# Nanobody side chains at a bacterial FCP1 homology domain

A tryptophan in a surface loop marks the site studied here, on a bacterial FCP1 homology domain-containing protein. Around it lie a loop tyrosine, several aspartates and a helix bearing both charges.

Target sequence: MNIFFDVDDTLITWDVKLRPDVVDVFKKLREDGHTIYLWSGYGPRWEVVRRFDLHEHIVDCFWKPLYDHHERLPELKVPFVPDFVIDDHVEIVNAFGGIHIVPASDNFQDDKEMWRVYEAIVAHAANLDASTAASDG

Starting nanobody: QVQLQESGGGLVQPGGSLRLSCAASGSTFGIIKTGWYRQAPGKQRELVAAIDIFGRTKYADSVKGRFTISRDNAKNTVYLQMNSLKPEDTAVYYCTALARGASDPYWGQGTQVTVSS

Co-folded model of the target and the binder:
């Protein structure tokens, strides 16, 4: 799947600290055969990719459409509809399908959200495979 | 470079109000988020409130309904209206701003808020 992560409050805190388990989850998603993209209403966040050395995991960074979501993808140069999005804003998740993430906070000890997101992606991929097999059959 | 200057701190009785100001100067065109952190003695710094270039706001649970963040773009100034102040709101309040493309936020010098009878 082409998986899109929001950046601010999804992967990083306000003061630019990387959320727990981001790198480990990105690695597992790649091992499972997924492709990972970032997008943000603030524009392509390549500085975050460089800051945290995420180049081996992240295929591309885009502007995120904050309104007219699907219609604006071509003007924002997003080449396809995301298969699954992770965002702390429910309206983005509702528009594209995916899972809402609790906004990143300074309490890293109890923050297991990245692994919860990973499990949701695994479950979604399993349902998609089952649905595809049934419709083809 | 961005310089942030806080003002409006002081001593206030419980139940009182203060309005903090954060004036930004320098290369301010790239600022995408501005916010307030606070640090009480012996505690870690915590996010209090934030506002982005779209006007979206975020508040710590401990201040929701009592504090309001707002922005005056003409003055490059962000405000924190603090109502119904409690002794536990006593802290140094820091203005912070994140610029597009920057690896780290900018920080002001801080302003003291003391809530005491």
């Amino acid at each position: 799947m082409n998986i899109f992560f929001d950046v601010d409050d999804t992967l990083i805190t306000w003061d630019v600290k990387l959320r727990p388990d981001v790198v480990d989850v990105f690695k597992k998603l790649r091992e499972d055969g997924h492709t990972i993209y970032l997008w943000s209403g603030y524009g392509p966040r390549w500085e975050v990719v460089r800051r945290f050395d995420l180049h081996e995991h992240i295929v591309d960074c885009f502007w995120k459409p904050l309104y007219d979501h699907h219609e604006r993808l071509p003007e924002l140069k997003v080449p396809f509809v995301p298969d699954f999005v992770i965002d702390d804003h429910v309206e983005i998740v509702n528009a594209f399908g995916g899972i809402h993430i609790v906004p990143a906070s300074d309490n890293f000890q109890d923050d297991k959200e990245m692994w919860r997101v990973y499990e949701a992606i695994v479950a979604h991929a399993a349902n998609l495979d089952a649905s595809t097999a049934a419709s083809d059959g | 470079q961005v310089q942030l200057q806080e003002s409006g701190g002081g001593l206030v009785q419980p139940g009182g109000s203060l309005r903090l100001s954060c004036a930004a100067s320098g290369s301010t065109f790239g600022i995408i988020k501005t916010g307030w952190y606070r640090q009480a003695p012996g505690k870690q710094r915590e996010l209090v409130a934030a506002i982005d270039i779209f006007g979206r706001t975020k508040y710590a649970d401990s201040v929701k309904g009592r504090f309001t963040i707002s922005r005056d773009n003409a003055k490059n100034t962000v405000y924190l209206q603090m109502n119904s102040l409690k002794p536990e709101d006593t802290a140094v309040y820091y203005c912070t701003a994140l610029a597009r493309g920057a690896s780290d936020p900018y920080w002001g010098q801080g302003t003291q808020v003391t809530v005491s009878s």

All structures and outcomes come from computational prediction, and none has been tested by experiment. Numbering is sequential along each chain and follows no antibody scheme. Each step changes the nanobody and is compared with the parent, the best design up to that point.

At the outset, target Trp14 is surrounded by binder Lys33, Tyr37, Leu47, Ala50 and Thr96. CDR1 and CDR2 meet target Tyr42, while CDR3 reaches the helix at target Arg51.

## Step 1: A102R/D104Y/P105R

In CDR3, Ala102 grazes target Glu47, Asp104 forms a salt bridge with target Arg51, and Pro105 rests against target Asp15. The variant ranks far lower and cannot be placed reliably on the target. Removing the acid while adding two positive charges near Arg51 is a plausible cause.

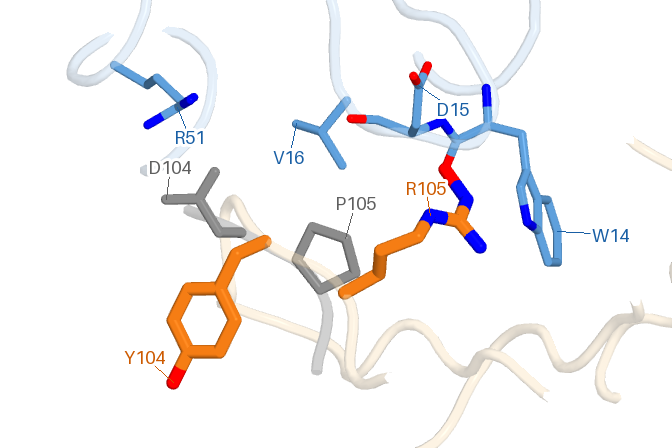
P105R and D104Y near target Trp14, Asp15, Val16 and Arg51, with old side chains gray, new ones orange and target residues blue. Here and below, any dashes link polar atoms that lie close in one sampled model; only those that persist from model to model count as bonds in the text.

## Step 2: F54H

Phe54 of CDR2 lies against target Gly41, Tyr42 and Leu66. Predicted affinity is essentially unchanged, so the parent stays. Histidine still meets Tyr42 and Leu66 and hydrogen-bonds to the Gly41 backbone, perhaps compensating for its less hydrophobic ring.

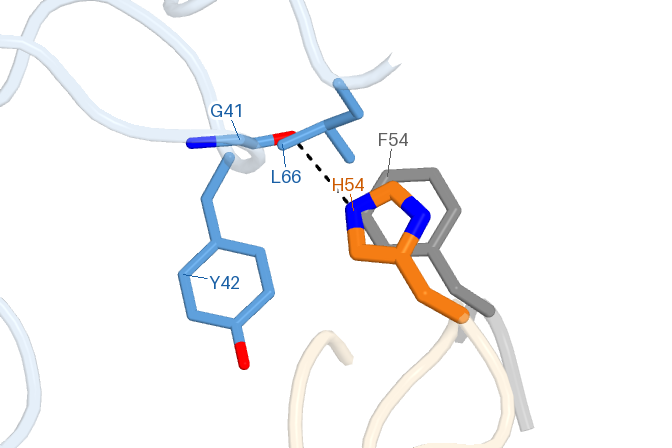
F54H with target Gly41, Tyr42 and Leu66.

## Step 3: F54H/R56Y/S103T

The same histidine is joined by changes at CDR2 Arg56, hydrogen-bonded to target His89, and CDR3 Ser103, whose backbone bonds to target Arg51. This design is predicted to bind more tightly and becomes the parent.

His54 again bonds to the Gly41 backbone, whereas Tyr56 only brushes target Glu91. Thr103 keeps the backbone bond and now nestles against target Glu47 and Arg51. Its extra methyl group may fit the helix better, but its effect cannot be separated from that of Tyr56.

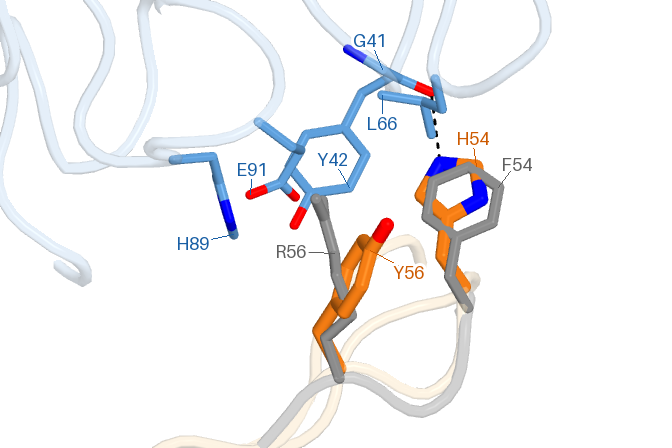
F54H and R56Y with target Gly41, Tyr42, Leu66, His89 and Glu91.

## Step 4: I53K

Ile53 in CDR2 leans on target Tyr42. With lysine, the design is inferior by the score. Lys53 finds no stable partner, and binder Arg100 loses its hydrogen bond to the Tyr42 backbone, suggesting a looser hold around the tyrosine in this parent.

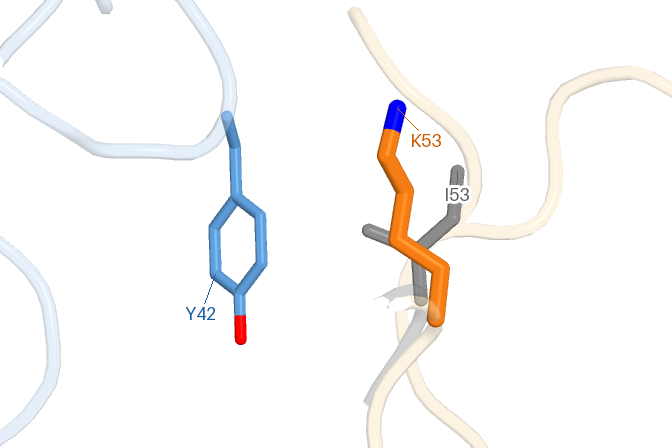
I53K beside target Tyr42.

## Step 5: I51P/G101A

CDR2 Ile51 has no persistent target contact, and CDR3 Gly101 skims target Glu47. Predicted affinity is lower. Neither new residue engages the target, but binder His54 loses its Gly41 bond. Binder Asp52 leaves target Tyr42 for His89 and approaches the like charges of target Asp9 and Asp88. Proline may be distorting CDR2.

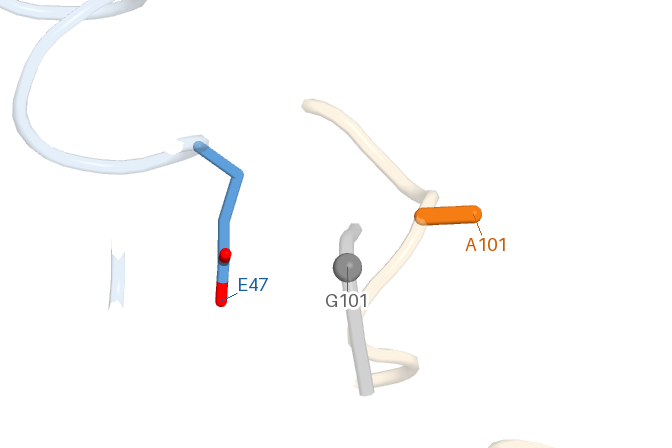
G101A near target Glu47.

## Step 6: T34N/I53K

Thr34 of CDR1 is at the fringe of target Trp14, and Ile53 lies against target Tyr42. The pair ranks lower. Asn34 stays peripheral and Lys53 only grazes target Gly41 and Tyr42, so asparagine apparently does not offset the cost seen with lysine alone.

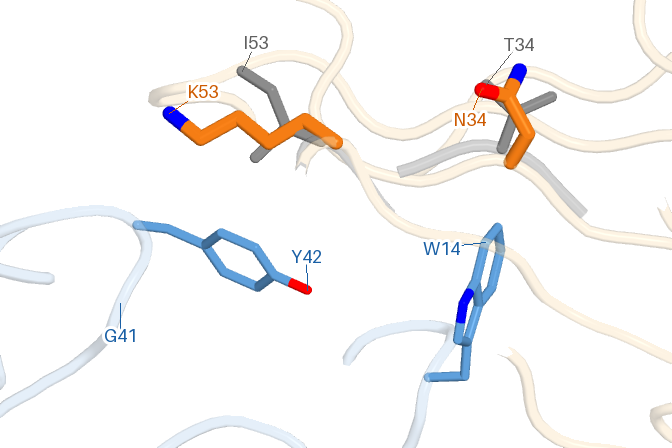
I53K and T34N with target Trp14, Gly41 and Tyr42.

## Step 7: A50M/I53M

Within CDR2, Ala50 contacts target Trp14 and Ile53 contacts target Tyr42. The double methionine variant is predicted to bind more weakly. Both partners are retained, so the contacts do not explain the decline.

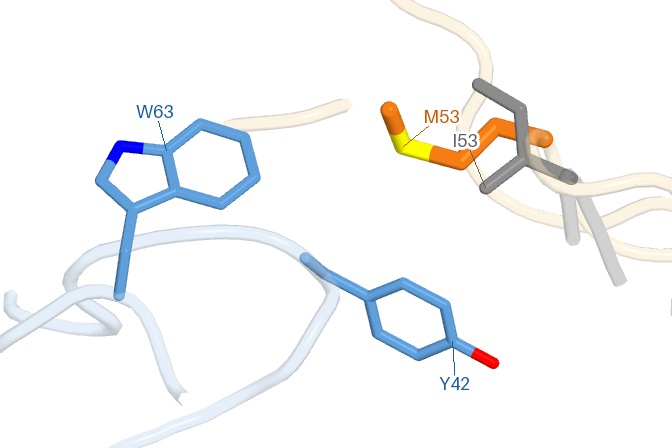
I53M with target Tyr42 and Trp63.

## Step 8: I32S/Y56D

CDR1 Ile32 sits against target Tyr42, while Tyr56 lightly meets target Glu91. Predicted affinity is much lower, with no dependable model of the complex. Serine offers the ring less nonpolar surface, and aspartate brings negative charge toward a glutamate; either could be responsible.

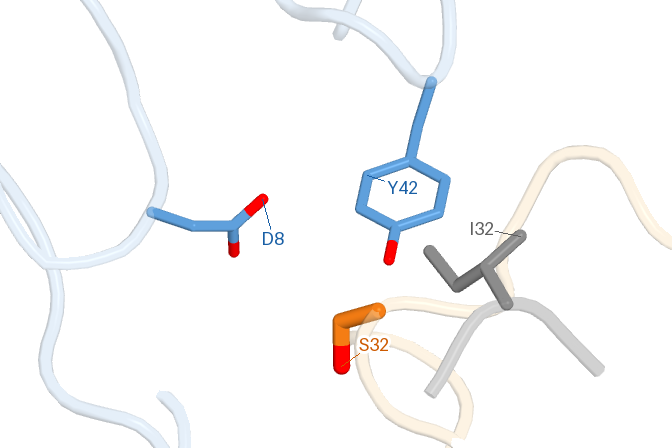
I32S with target Asp8 and Tyr42.

## Step 9: I53K/A102E

Ile53 contacts target Tyr42, and Ala102 lies at the edge of target Glu47. Together the changes are superior by the score, and both are carried forward.

Lys53 makes only glancing contact with target Gly41 and Tyr42, as does Glu102 with target Arg45 and Glu47. Elsewhere, binder Lys33 gains a hydrogen bond to the target Trp14 backbone, and binder Thr103 reaches target Val16 and Val48. Because I53K alone ranks lower on the same parent, Glu102 makes the difference, possibly by settling CDR3 near the positive Arg45.

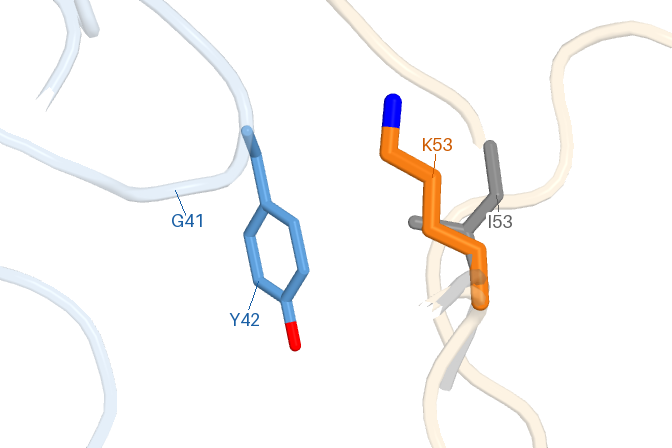
I53K with target Gly41 and Tyr42.

## Step 10: T34G/K58V/A97V

Thr34 and CDR3 Ala97 border target Trp14, and CDR2 Lys58 forms a salt bridge with target Asp9. This variant is far inferior by the score, and its placement is uncertain. Valine cannot maintain the ion pair, although the other changes could also disturb the surface facing Trp14.

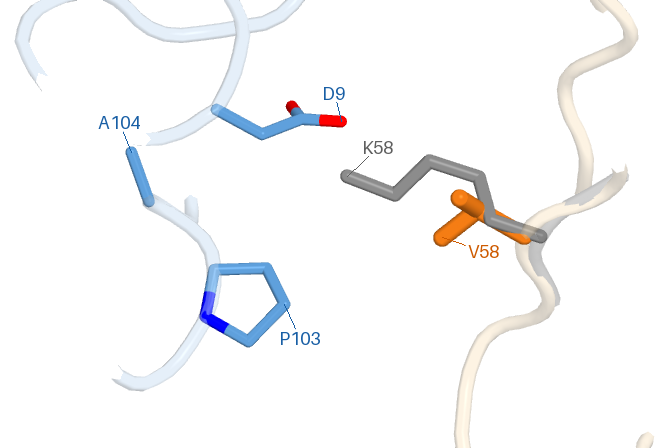
K58V, laid onto the parent's pose, with target Asp9, Pro103 and Ala104.

## Step 11: I32S/K58L/R100Y

Ile32 rests on target Tyr42, CDR3 Arg100 brushes it, and Lys58 pairs with target Asp9. The design ranks much lower and yields no trustworthy binding orientation. It shares I32S with step 8 and the removal of Lys58 with step 10, making both suspects.

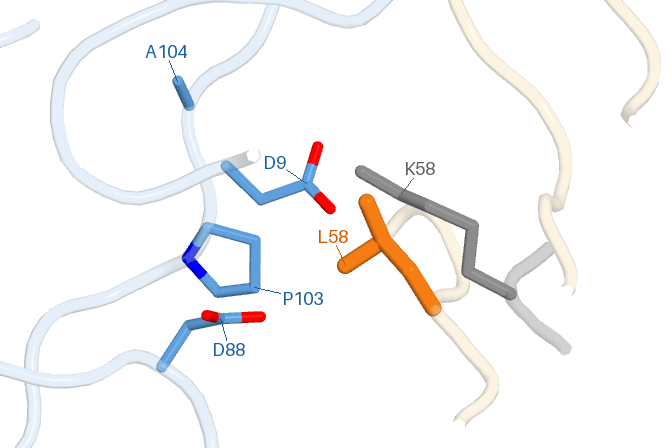
K58L with target Asp9, Asp88, Pro103 and Ala104.

## Step 12: G101N/E102I

Gly101 and Glu102 both skim target Glu47, and Glu102 also approaches target Arg45. The result is predicted to bind more weakly. The new residues remain marginal to Glu47, Ile102 no longer reaches Arg45, and a backbone hydrogen bond from binder framework Leu47 to target Asp106 disappears. Losing the acid may undo the gain of step 9.

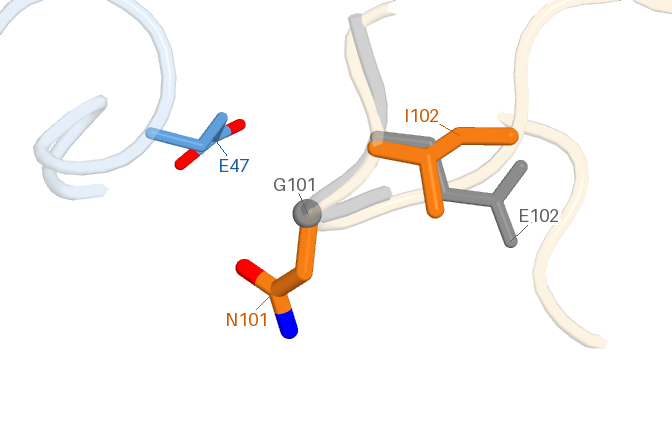
E102I and G101N near target Glu47.

## Step 13: K33A/T34V/T96L

CDR1 Lys33 forms a salt bridge with target Asp8, lies along target Trp14 and bonds to its backbone. CDR3 Thr96 also contacts Trp14, with Thr34 at its margin. Predicted affinity is far lower, and no convincing complex emerges. Alanine can supply neither the lysine's charge nor its reach, and leucine may crowd the tryptophan.

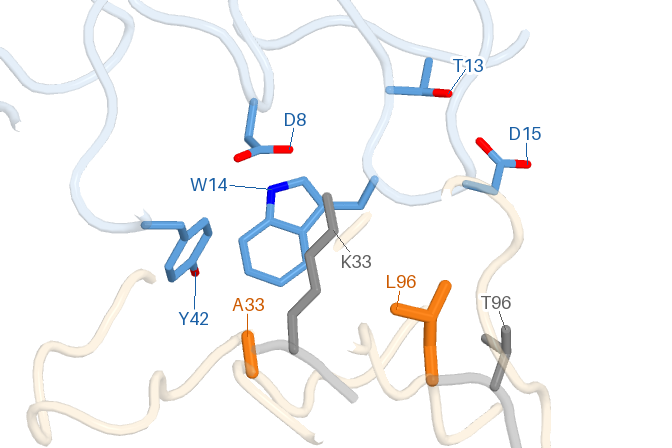
K33A and T96L with target Asp8, Thr13, Trp14, Asp15 and Tyr42.

## Step 14: I32M/K33R/K58G

Ile32 contacts target Tyr42, while Lys33 and Lys58 pair with target Asp8 and Asp9, respectively. The combination ranks far lower, leaving the binding mode unresolved. Arginine preserves one charge but may fit poorly beside target Trp14, and glycine removes the other.

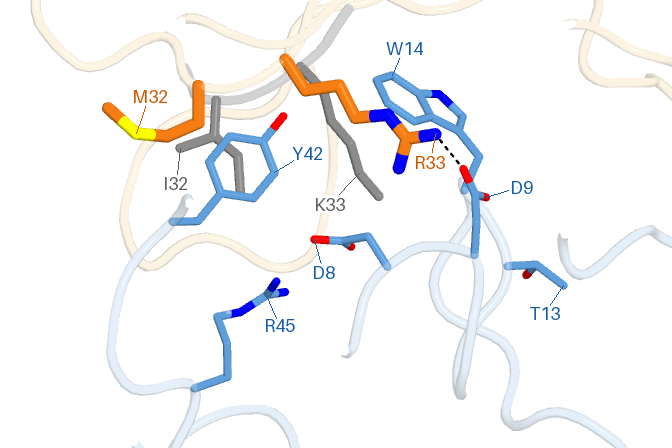
K33R and I32M with target Asp8, Asp9, Thr13, Trp14, Tyr42 and Arg45.

## Step 15: P105L

Pro105 of CDR3 rests against target Asp15. With leucine, the nanobody is predicted to bind more tightly, and it becomes the parent.

Leu105 touches both Asp15 and target Trp14, and the backbone of binder Gly101 gains a hydrogen bond to target Glu47. Binder Tyr37 loses its bond and contact with Asp15, and binder Leu47 its bond to target Asp106. Added nonpolar cover for the tryptophan, perhaps helped by a freer backbone, appears to outweigh these losses.

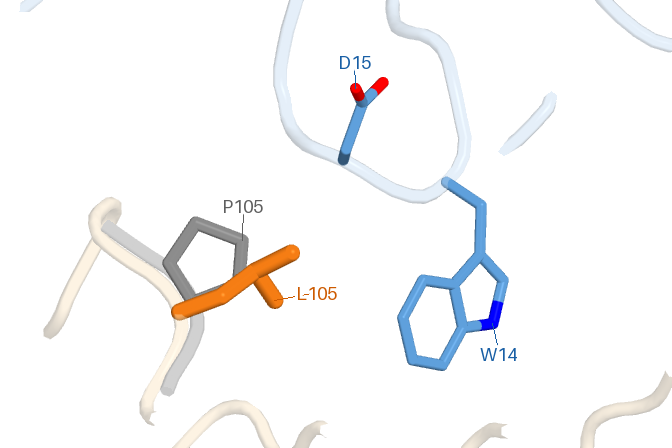
P105L with target Trp14 and Asp15.

## Step 16: K53E/G101V

In this parent, Lys53 lies against target Tyr42 and the Gly101 backbone bonds to target Glu47. The variant ranks about level and is not kept. Glu53 still meets Tyr42, suggesting that this contact tolerates either charge. Val101 loses the Glu47 bond, while binder Arg100 regains its bond to the Tyr42 backbone, possibly an even trade.

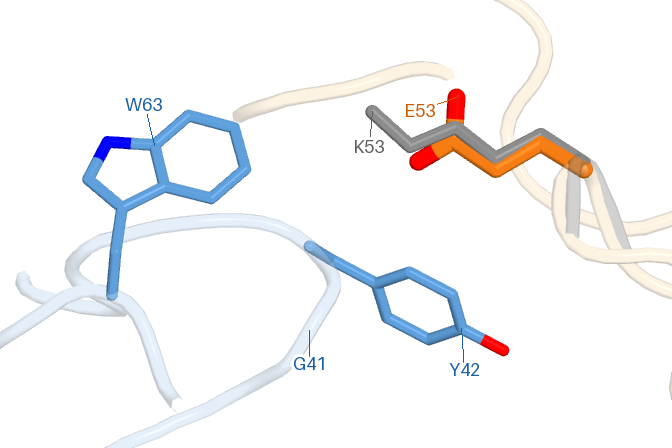
K53E with target Gly41, Tyr42 and Trp63.

## Step 17: Y56H/L105S

Tyr56 now contacts target His89, and Leu105 covers target Trp14 and Asp15. Predicted affinity is much lower. His56 retains His89, but Ser105 scarcely reaches either partner, and a new hydrogen bond from binder Tyr37 to target Asp106 does not compensate. Lost cover over Trp14 is the likelier cause, though Y56H may contribute.

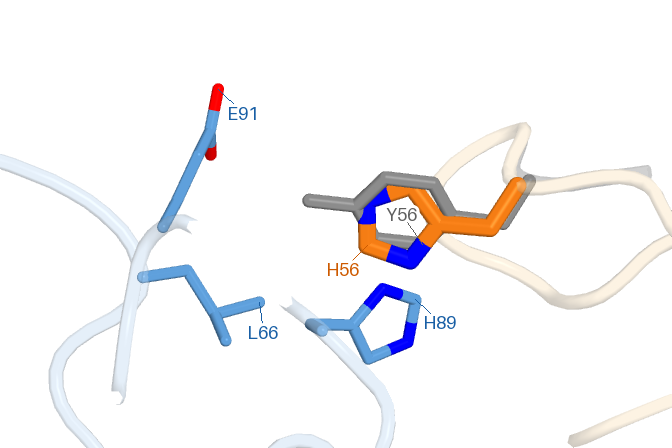
Y56H with target Leu66, His89 and Glu91.

## The resulting design

The best design is that of step 15, carrying I53K/F54H/R56Y/A102E/S103T/P105L. It ranks far higher than the start, and its interface is modelled with confidence.

Final nanobody: QVQLQESGGGLVQPGGSLRLSCAASGSTFGIIKTGWYRQAPGKQRELVAAIDKHGYTKYADSVKGRFTISRDNAKNTVYLQMNSLKPEDTAVYYCTALARGETDLYWGQGTQVTVSS

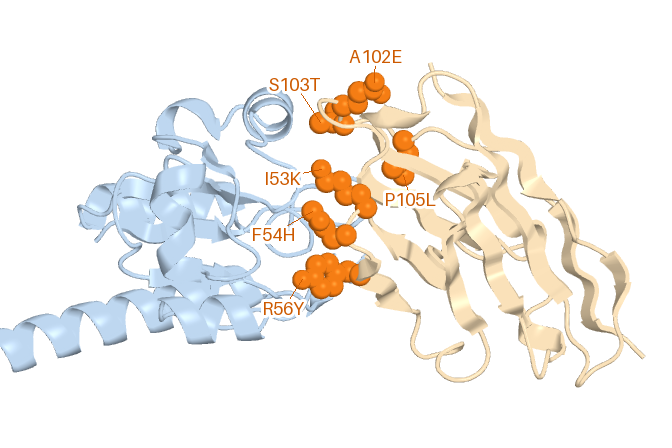
The whole final complex, with the target pale blue, the binder pale orange and side chains that differ from the start as orange spheres.

## What the target wants

The predictions favor enclosing target Trp14 with nonpolar surface from binder Lys33, Tyr37, Leu47, Ala50, Thr96 and Leu105. Leucine at 105 is the only change that ranks higher on its own. Around target Tyr42, they favor isoleucine at binder position 32, a hydrogen-bonding Asp52, and phenylalanine or histidine at 54. The preference at 53 depends on the rest of the design.

Charges are best matched to their partners: binder Lys33 to target Asp8, Lys58 to Asp9, and Asp104 to Arg51. Along the target helix, the models favor glutamate at binder position 102 and threonine at 103, the latter introduced together with tyrosine at 56.

The predictions argue against disturbing the three salt bridges, shrinking binder position 32 or 105 to serine, and placing proline at 51. Each of these appears only alongside other changes, so their individual costs remain inferences.